User: The target is a stress-response A/B barrel domain-containing protein from Pseudomonadota.

Target sequence: MAGDKHMWVRVAYWLGKPKDGVEEEFVHGVNTIVIPGLQALPGVLGAEALWPCQSEDNAPDVYGLIHVHFNSAADIDDMLASPERTAFREKIVGVVELFEGRLSHVNYEVAA

Starting binder sequence: QSLVEYLMEEMGYAHYELMRIVESMMEELEEMMEEADGEELEYIEEAYAFLKSMKRELLYRMADQV

A model of the two together, with the target as the first chain:
């Protein structure tokens, strides 16, 4: 439908695993530093970490997810360009240091 | 183009591989600092500072994807 406006979710995928012996510290850091930091960024309507508990046989090899909610795709771009985003990086480097791997992300339009 | 950028984009190093290499080299230099002095120590400290800047860049590149 022309002109439809949908909510958006930016999803980050943790591809890999925490360094040996720091899994609990990593998960705690994401939950208590990364997520609140994301929730404070401009345009963010909400943010949550998702940790897999029950995976079906063909589940992708993803350690965990972060979802960040926005009103629009433009709001994602504005957040990524913001000075608050730059300061956020400083807050979380100690948490990301605990992870061996990479992040991959997709911005999703919520269609229904 | 930073050295991190070159190694990842041109030489094909994965982020985690380069991080492990950099951290391993930093650990080795830390051990050498315990025994070094004078000019040798100054040289080791300069190399360590360079590796520390590479590590910082690698962390920031990853943090940009959160």
């Amino acid at each position: 439908m022309a002109g439809d406006k949908h909510m958006w979710v930016r999803v980050a995928y943790w591809l890999g695993k925490p360094k040996d012996g720091v899994e609990e510290e990593f998960v705690h850091g994401v939950n208590t530093i990364v997520i609140p930091g994301l929730q404070a960024l401009p345009g963010v309507l909400g943010a949550e970490a998702l940790w897999p508990c029950q995976s079906e046989d063909n589940a992708p090899d993803v350690y965990g997810l972060i979802h960040v909610h926005f009103n629009s795709a433009a709001d994602i771009d504005d957040m990524l360009a913001s000075p608050e985003r730059t300061a956020f990086r400083e807050k979380i480097v100690g948490v990301v240091e605990l992870f061996e791997g990479r992040l991959s992300h997709v911005n999703y339009e919520v269609a229904a | 183009q930073s050295l991190v950028e070159y190694l990842m984009e041109e030489m094909g190093y994965a982020h985690y591989e380069l991080m492990r290499i950099v951290e391993s080299m930093m650990e080795e230099l830390e051990e050498m600092m315990e025994e070094a002095d004078g000019e040798e120590l100054e040289y080791i400290e300069e190399a360590y500072a360079f590796l520390k800047s590479m590590k910082r860049e690698l962390l920031y590149r990853m943090a940009d994807q959160v």

Reply: The structures and all effects on binding are computed estimates, with no experimental test behind them.

User: Can the binder mutation Tyr60Pro be regarded as beneficial for engaging the target?

Reply: No, it is predicted to be highly detrimental. Binder Tyr60 lies against the target's helical Glu90 and Val93 and hydrogen-bonds to Glu90. With proline, no reliable binding arrangement emerges. Proline lacks a backbone NH, so it probably distorts the binder's third helix, which makes most of the contacts. The starting design remains the reference.

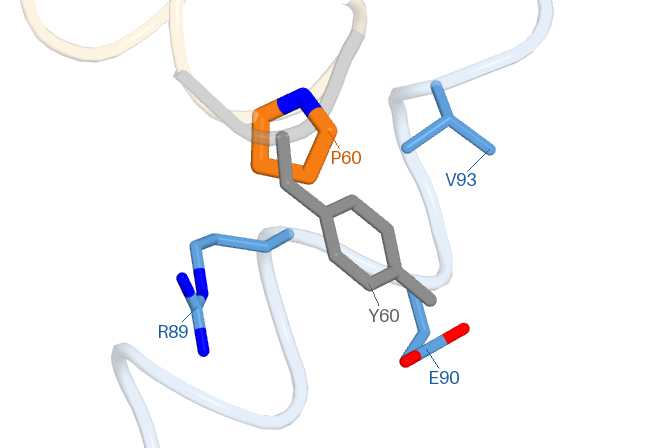
Tyr60Pro overlaid on the reference pose near target Arg89, Glu90 and Val93, with the old side chain gray, the new one orange and target residues blue. These views use one predicted model apiece and draw its polar contacts as dashes; only those that persist from model to model count as bonds in the text.

User: Assuming the Lys55Leu variant were built, would it beat the reference at binding?

Reply: Probably not; it is predicted to fall short. Lys55, in the same binder helix, rests against target Glu97 and forms a salt bridge with it. Leucine cannot pair with a carboxylate, which may explain the decline, though the variant's placement is uncertain. Lysine stays.

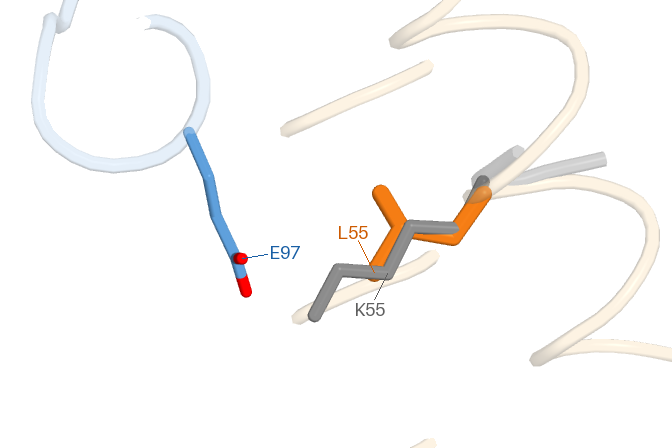
Lys55Leu beside target Glu97.

User: True or false: Gln65His weakens binding.

Reply: False, predicted binding becomes much stronger. Near the end of the binder's third helix, Gln65 touches only target Leu103. Histidine lies along the target strand from Leu103 through Ser104 to His105, hydrogen-bonding to His105 and the Leu103 backbone. Its flat, polar ring seems well suited to this stretch. Binder Asp64 and Val66 also gain contacts with target Arg10 and Leu38, respectively, although binder Arg20 and Met62 lose some. This variant becomes the reference.

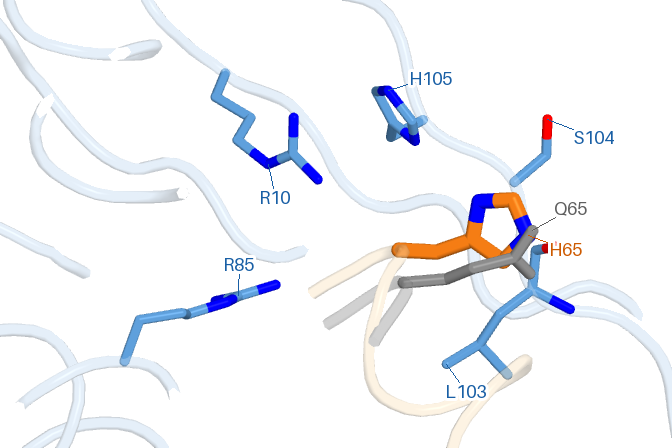
Gln65His with target Arg10, Arg85, Leu103, Ser104 and His105.

User: If you tried Leu59Arg and Tyr60Asp together, what would you anticipate for binding?

Reply: A steep predicted decline, with no dependable pose. Binder Leu59 sits against target Val93, Val96 and Glu97, while Tyr60 covers target Arg89, Glu90 and Val93. Putting charges against the valines is probably costly, and the aspartate could repel Glu90. The two effects cannot be separated, and neither mutation is kept.

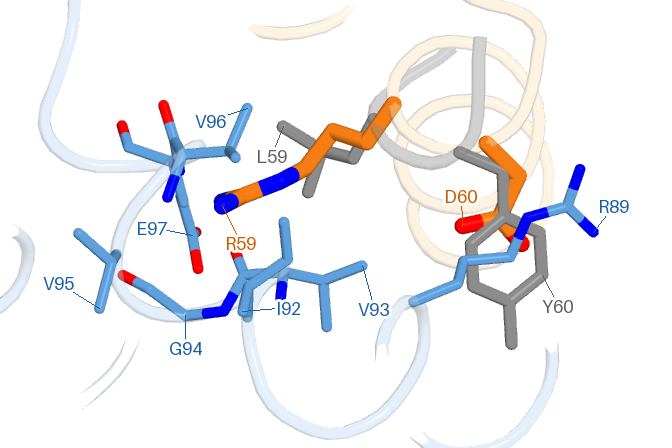
Leu59Arg and Tyr60Asp overlaid on the reference pose, near target Arg89, Val93, Val96 and Glu97.

User: Could you help me understand how Lys55Pro with Leu59Ile affects recognition of the target?

Reply: Recognition is predicted to suffer badly, and the complex becomes uncertain. Proline removes the charge that pairs with target Glu97 and may kink the binder helix. Isoleucine stays hydrophobic, but its branching near the backbone could alter the fit against target Val93 and Val96. Both are dropped, without a separate verdict on isoleucine.

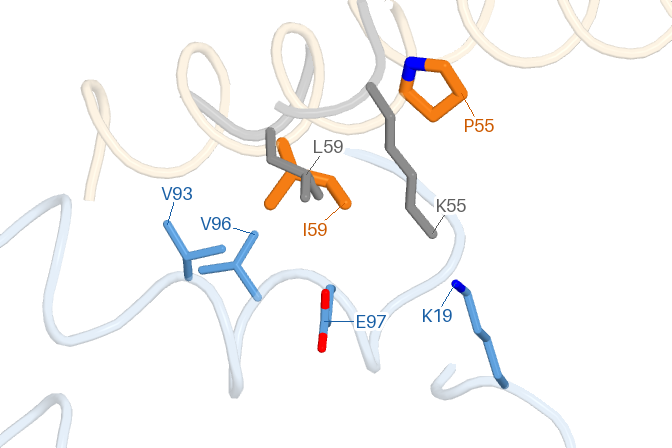
Lys55Pro and Leu59Ile with target Lys19, Val93, Val96 and Glu97.

User: Is the binder worse than the reference after Arg56Trp and Met62Arg?

Reply: Yes, it is expected to bind far worse, and it finds no convincing position on the target. Tryptophan cannot make binder Arg56's salt bridge to target Glu90, and arginine brings a charge where binder Met62 meets the nonpolar target Val96. Either could be responsible, and the pair is discarded.

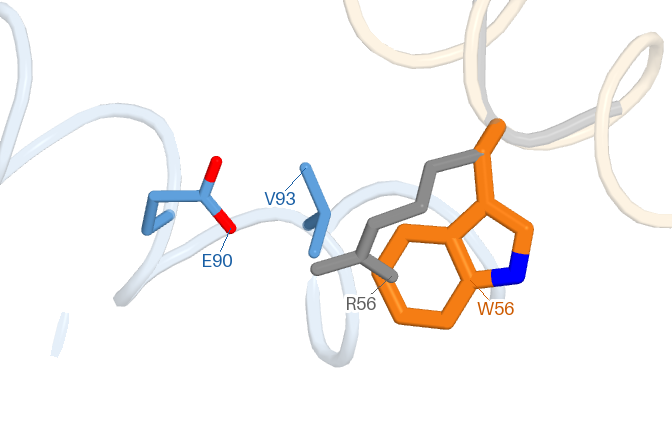
Arg56Trp overlaid on the reference pose, beside target Glu90 and Val93.

User: Can His65Asp be regarded as beneficial?

Reply: No, its predicted effect is strongly detrimental. Aspartate still touches target Leu103 and His105, with a backbone hydrogen bond to the latter, but loses the Ser104 contact and the bond to Leu103's backbone. Binder Leu59 also parts from target Val96, and small gains elsewhere do not compensate. A short, charged side chain probably covers this strand less well than the ring, so histidine stays.

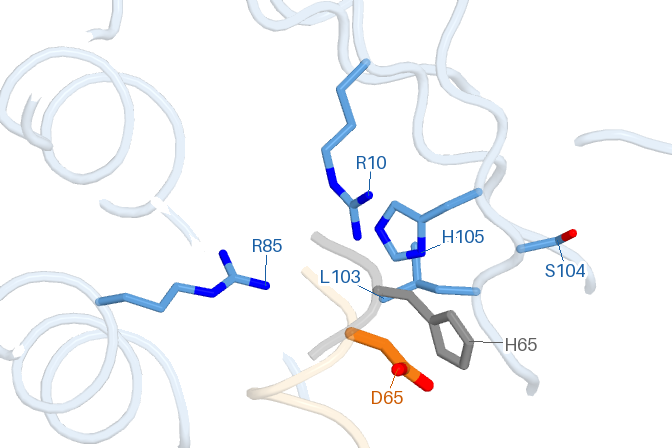
His65Asp with target Arg10, Arg85, Leu103, Ser104 and His105.

User: Assuming Tyr16Asn were built, would it outdo the reference?

Reply: Probably not; the predictions put them about even. Tyr16, in the binder's second helix, touches target Glu100 and Gly101 and hydrogen-bonds to Glu100. Asparagine keeps only the Gly101 contact, while binder His65 gains a backbone hydrogen bond to target Arg10. The tyrosine's bond appears dispensable, but the reference is unchanged.

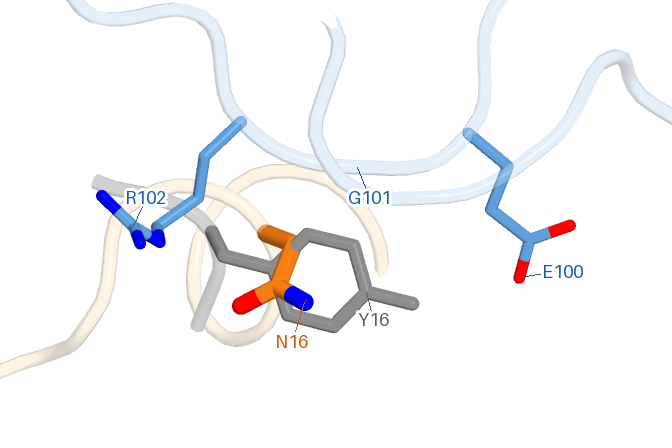
Tyr16Asn near target Glu100, Gly101 and Arg102.

User: True or false: Met62Trp makes this a weaker binder.

Reply: True, it is predicted to be much weaker. Binder Met62 nestles against target Val96, whereas the tryptophan variant cannot be placed with confidence. Both residues are hydrophobic, so the likely problem is shape: a large, rigid ring may not fit where a slender, flexible chain does. Methionine is retained.

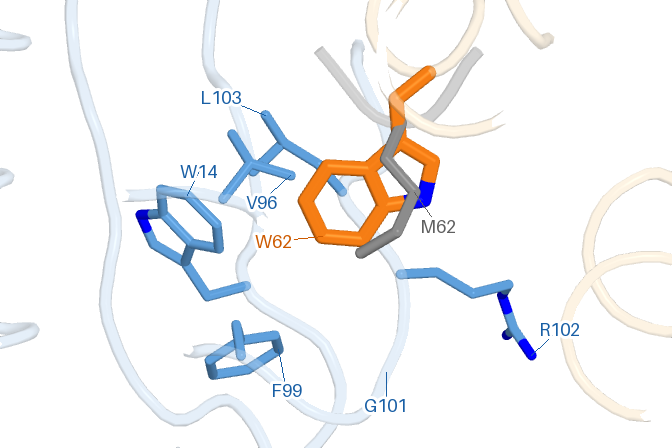
Met62Trp among target Trp14, Val96, Phe99 and Leu103.

User: What outcome would you anticipate from Tyr60Phe?

Reply: Essentially no change in predicted binding. Removing the hydroxyl costs the hydrogen bond to target Glu90, but the ring still covers target Arg89, Glu90 and Val93. That suggests nonpolar contact matters more here than the bond. The reference keeps tyrosine.

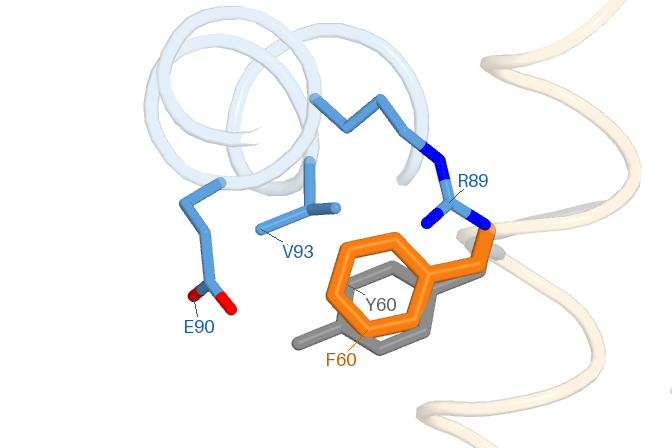
Tyr60Phe against target Arg89, Glu90 and Val93.

User: I wonder how Tyr16Ser affects recognition.

Reply: Modeled recognition looks essentially the same. Serine gives up the contacts with target Glu100 and Gly101 and makes no lasting replacement, and binder Val66 loses touch with target Trp14. As with asparagine, position 16 seems to contribute little. The mutation is not carried forward.

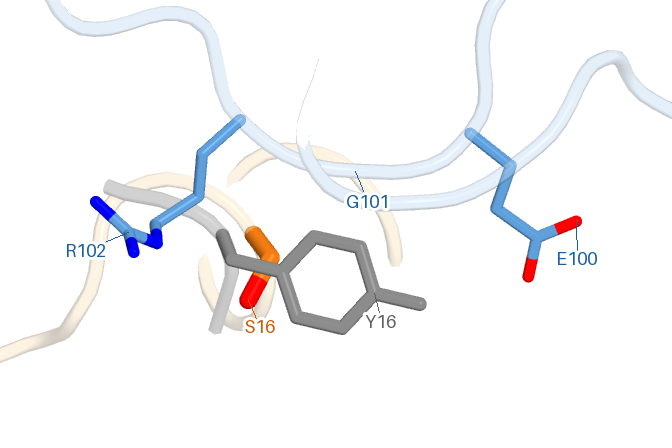
Tyr16Ser near target Glu100, Gly101 and Arg102.

User: Is the binder worse after Lys55Ala and Asp64Glu?

Reply: Yes, predicted binding is far worse, with no trustworthy pose. Alanine removes the salt bridge to target Glu97. Binder Asp64 pairs with target Arg89 and makes backbone hydrogen bonds with target Arg10 and Arg85; glutamate keeps the charge, but its extra length might upset that arrangement. The earlier Lys55Leu result makes losing lysine a plausible contributor, though neither mutation is isolated here. Both are set aside.

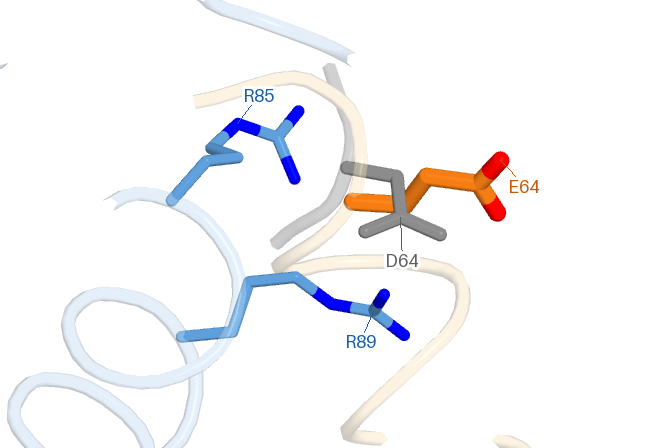
Asp64Glu with target Arg85 and Arg89.

User: Can Val66Ala be considered beneficial for engagement?

Reply: No, it is computed to be very detrimental. Val66, the binder's last residue, tucks into a hydrophobic pocket formed by target Trp14, Leu38, Phe88 and Ile92, with a backbone hydrogen bond to target Arg10. The alanine variant has no well-defined pose. Its lone methyl group probably leaves the pocket underfilled, so valine stays.

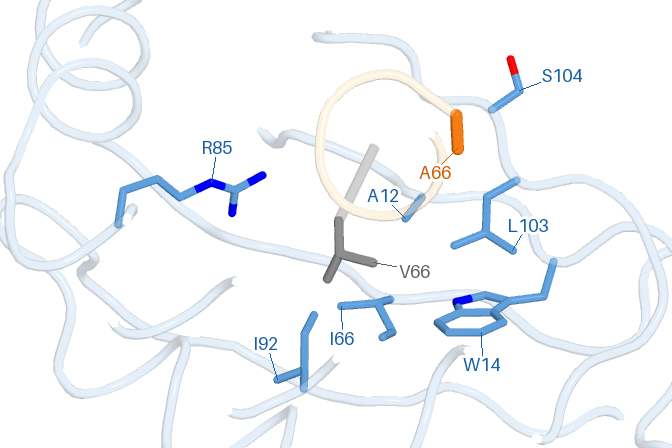
Val66Ala overlaid on the reference pose, near target Ala12, Trp14, Ile66, Ile92 and Leu103.

User: Assuming a variant with Arg20Glu and Tyr60Leu were built, would it beat the reference?

Reply: Most likely, yes; it is predicted to bind better. Leucine preserves the contacts with target Arg89, Glu90 and Val93, trading the hydrogen bond to Glu90 for a backbone one with Arg89. Binder position 20 has no persistent target contact as either arginine or glutamate. Elsewhere, binder His15 now touches target Leu103 and bonds to its backbone, as binder His65 loses that bond, and binder Tyr16 meets target Arg102. The binder may be settling slightly differently, but neither mutation can take the credit alone. Both enter the new reference.

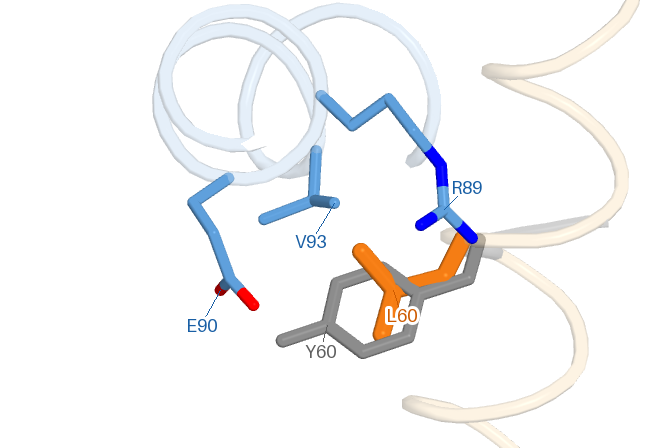
Tyr60Leu against target Arg89, Glu90 and Val93.

User: True or false: Gln1Met weakens binding.

Reply: False; predicted binding barely shifts. Neither residue engages the target from the binder's N-terminal position, and a new contact between binder His15 and target Arg102 brings no evident benefit. Glutamine stays.

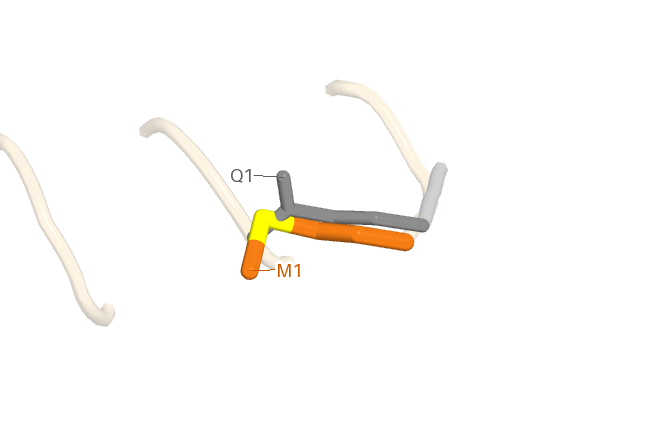
Gln1Met, with no target residue close enough to be drawn.

User: If you tried Tyr16Trp, what would you anticipate?

Reply: Essentially no change is predicted. Tryptophan leans on target Arg102 just as tyrosine does, and the larger ring finds no new partner. This position appears to tolerate both small and large side chains. The reference stands.

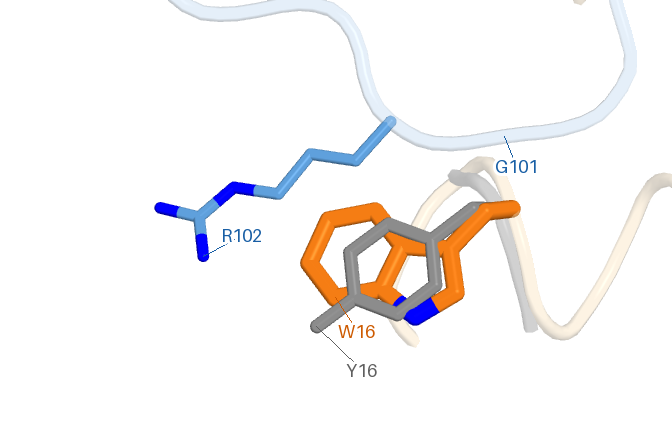
Tyr16Trp beside target Gly101 and Arg102.

User: Could you explain the effect of Tyr16Trp together with Met62Gln on recognition?

Reply: Recognition suffers greatly in the prediction. Since Tyr16Trp alone is neutral, Met62Gln is the likely cause. Glutamine keeps methionine's contacts with target Val96 and Leu103 and adds hydrogen bonds to the target backbone at Gly101 and Leu103. Binder His65 regains its bond to Leu103, but binder His15 loses hold of that residue, and binder Trp16 has no stable contact. Burying a polar amide among nonpolar side chains may cost more than the new bonds return. Neither mutation is kept.

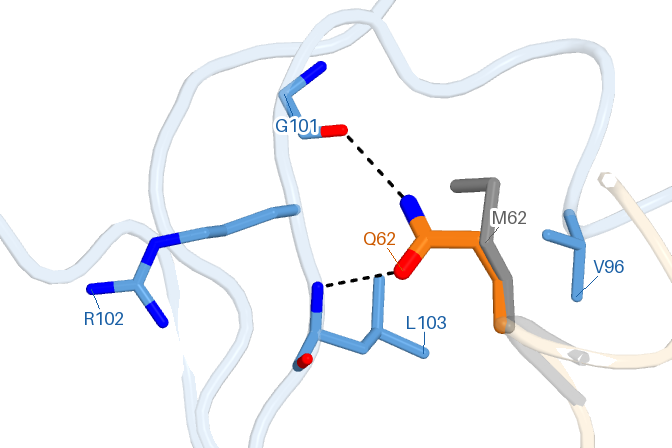
Met62Gln with target Val96, Gly101, Arg102 and Leu103.

User: Which design comes out best overall?

Reply: The one carrying Arg20Glu, Tyr60Leu and Gln65His. It has a confidently modeled interface and is predicted to bind far better than the starting design.

Final binder sequence: QSLVEYLMEEMGYAHYELMEIVESMMEELEEMMEEADGEELEYIEEAYAFLKSMKRELLLRMADHV

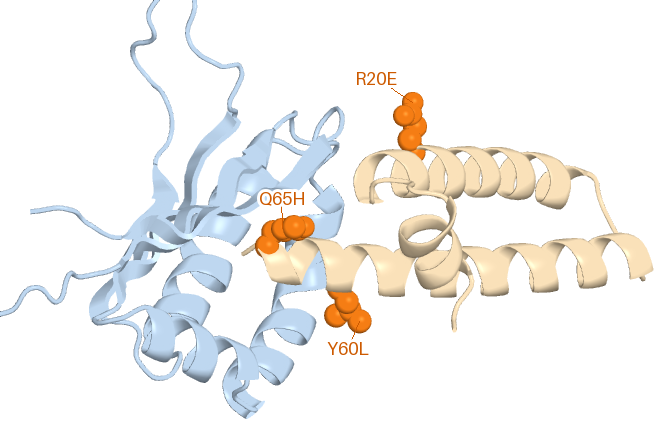
The whole final complex, with the target pale blue, the binder pale orange and side chains that differ from the start as orange spheres.

User: What does this target want from a binder?

Reply: The predictions favor an interface carried by the binder's third helix and tip. They prefer histidine at 65, along target Leu103 to His105, and valine over alanine at 66, in the hydrophobic pocket. Position 62 suits a slender nonpolar chain such as methionine against target Val96 and Leu103. Position 60 accepts an aromatic ring or leucine over target Val93, with no need for a hydroxyl. Leucine at 59 fits beside it, though it is only ever changed in combination.

Around that core, the favored design pairs binder Lys55, Arg56 and Asp64 with target Glu97, Glu90 and Arg89, respectively; only lysine's role has support from a single mutation. Binder positions 1 and 16 look permissive, and Glu20's own contribution is unresolved.

The predictions argue against proline in the contact helix, charges against the target's valines, aspartate at 65, and bulky or polar residues at 62, even when they add hydrogen bonds.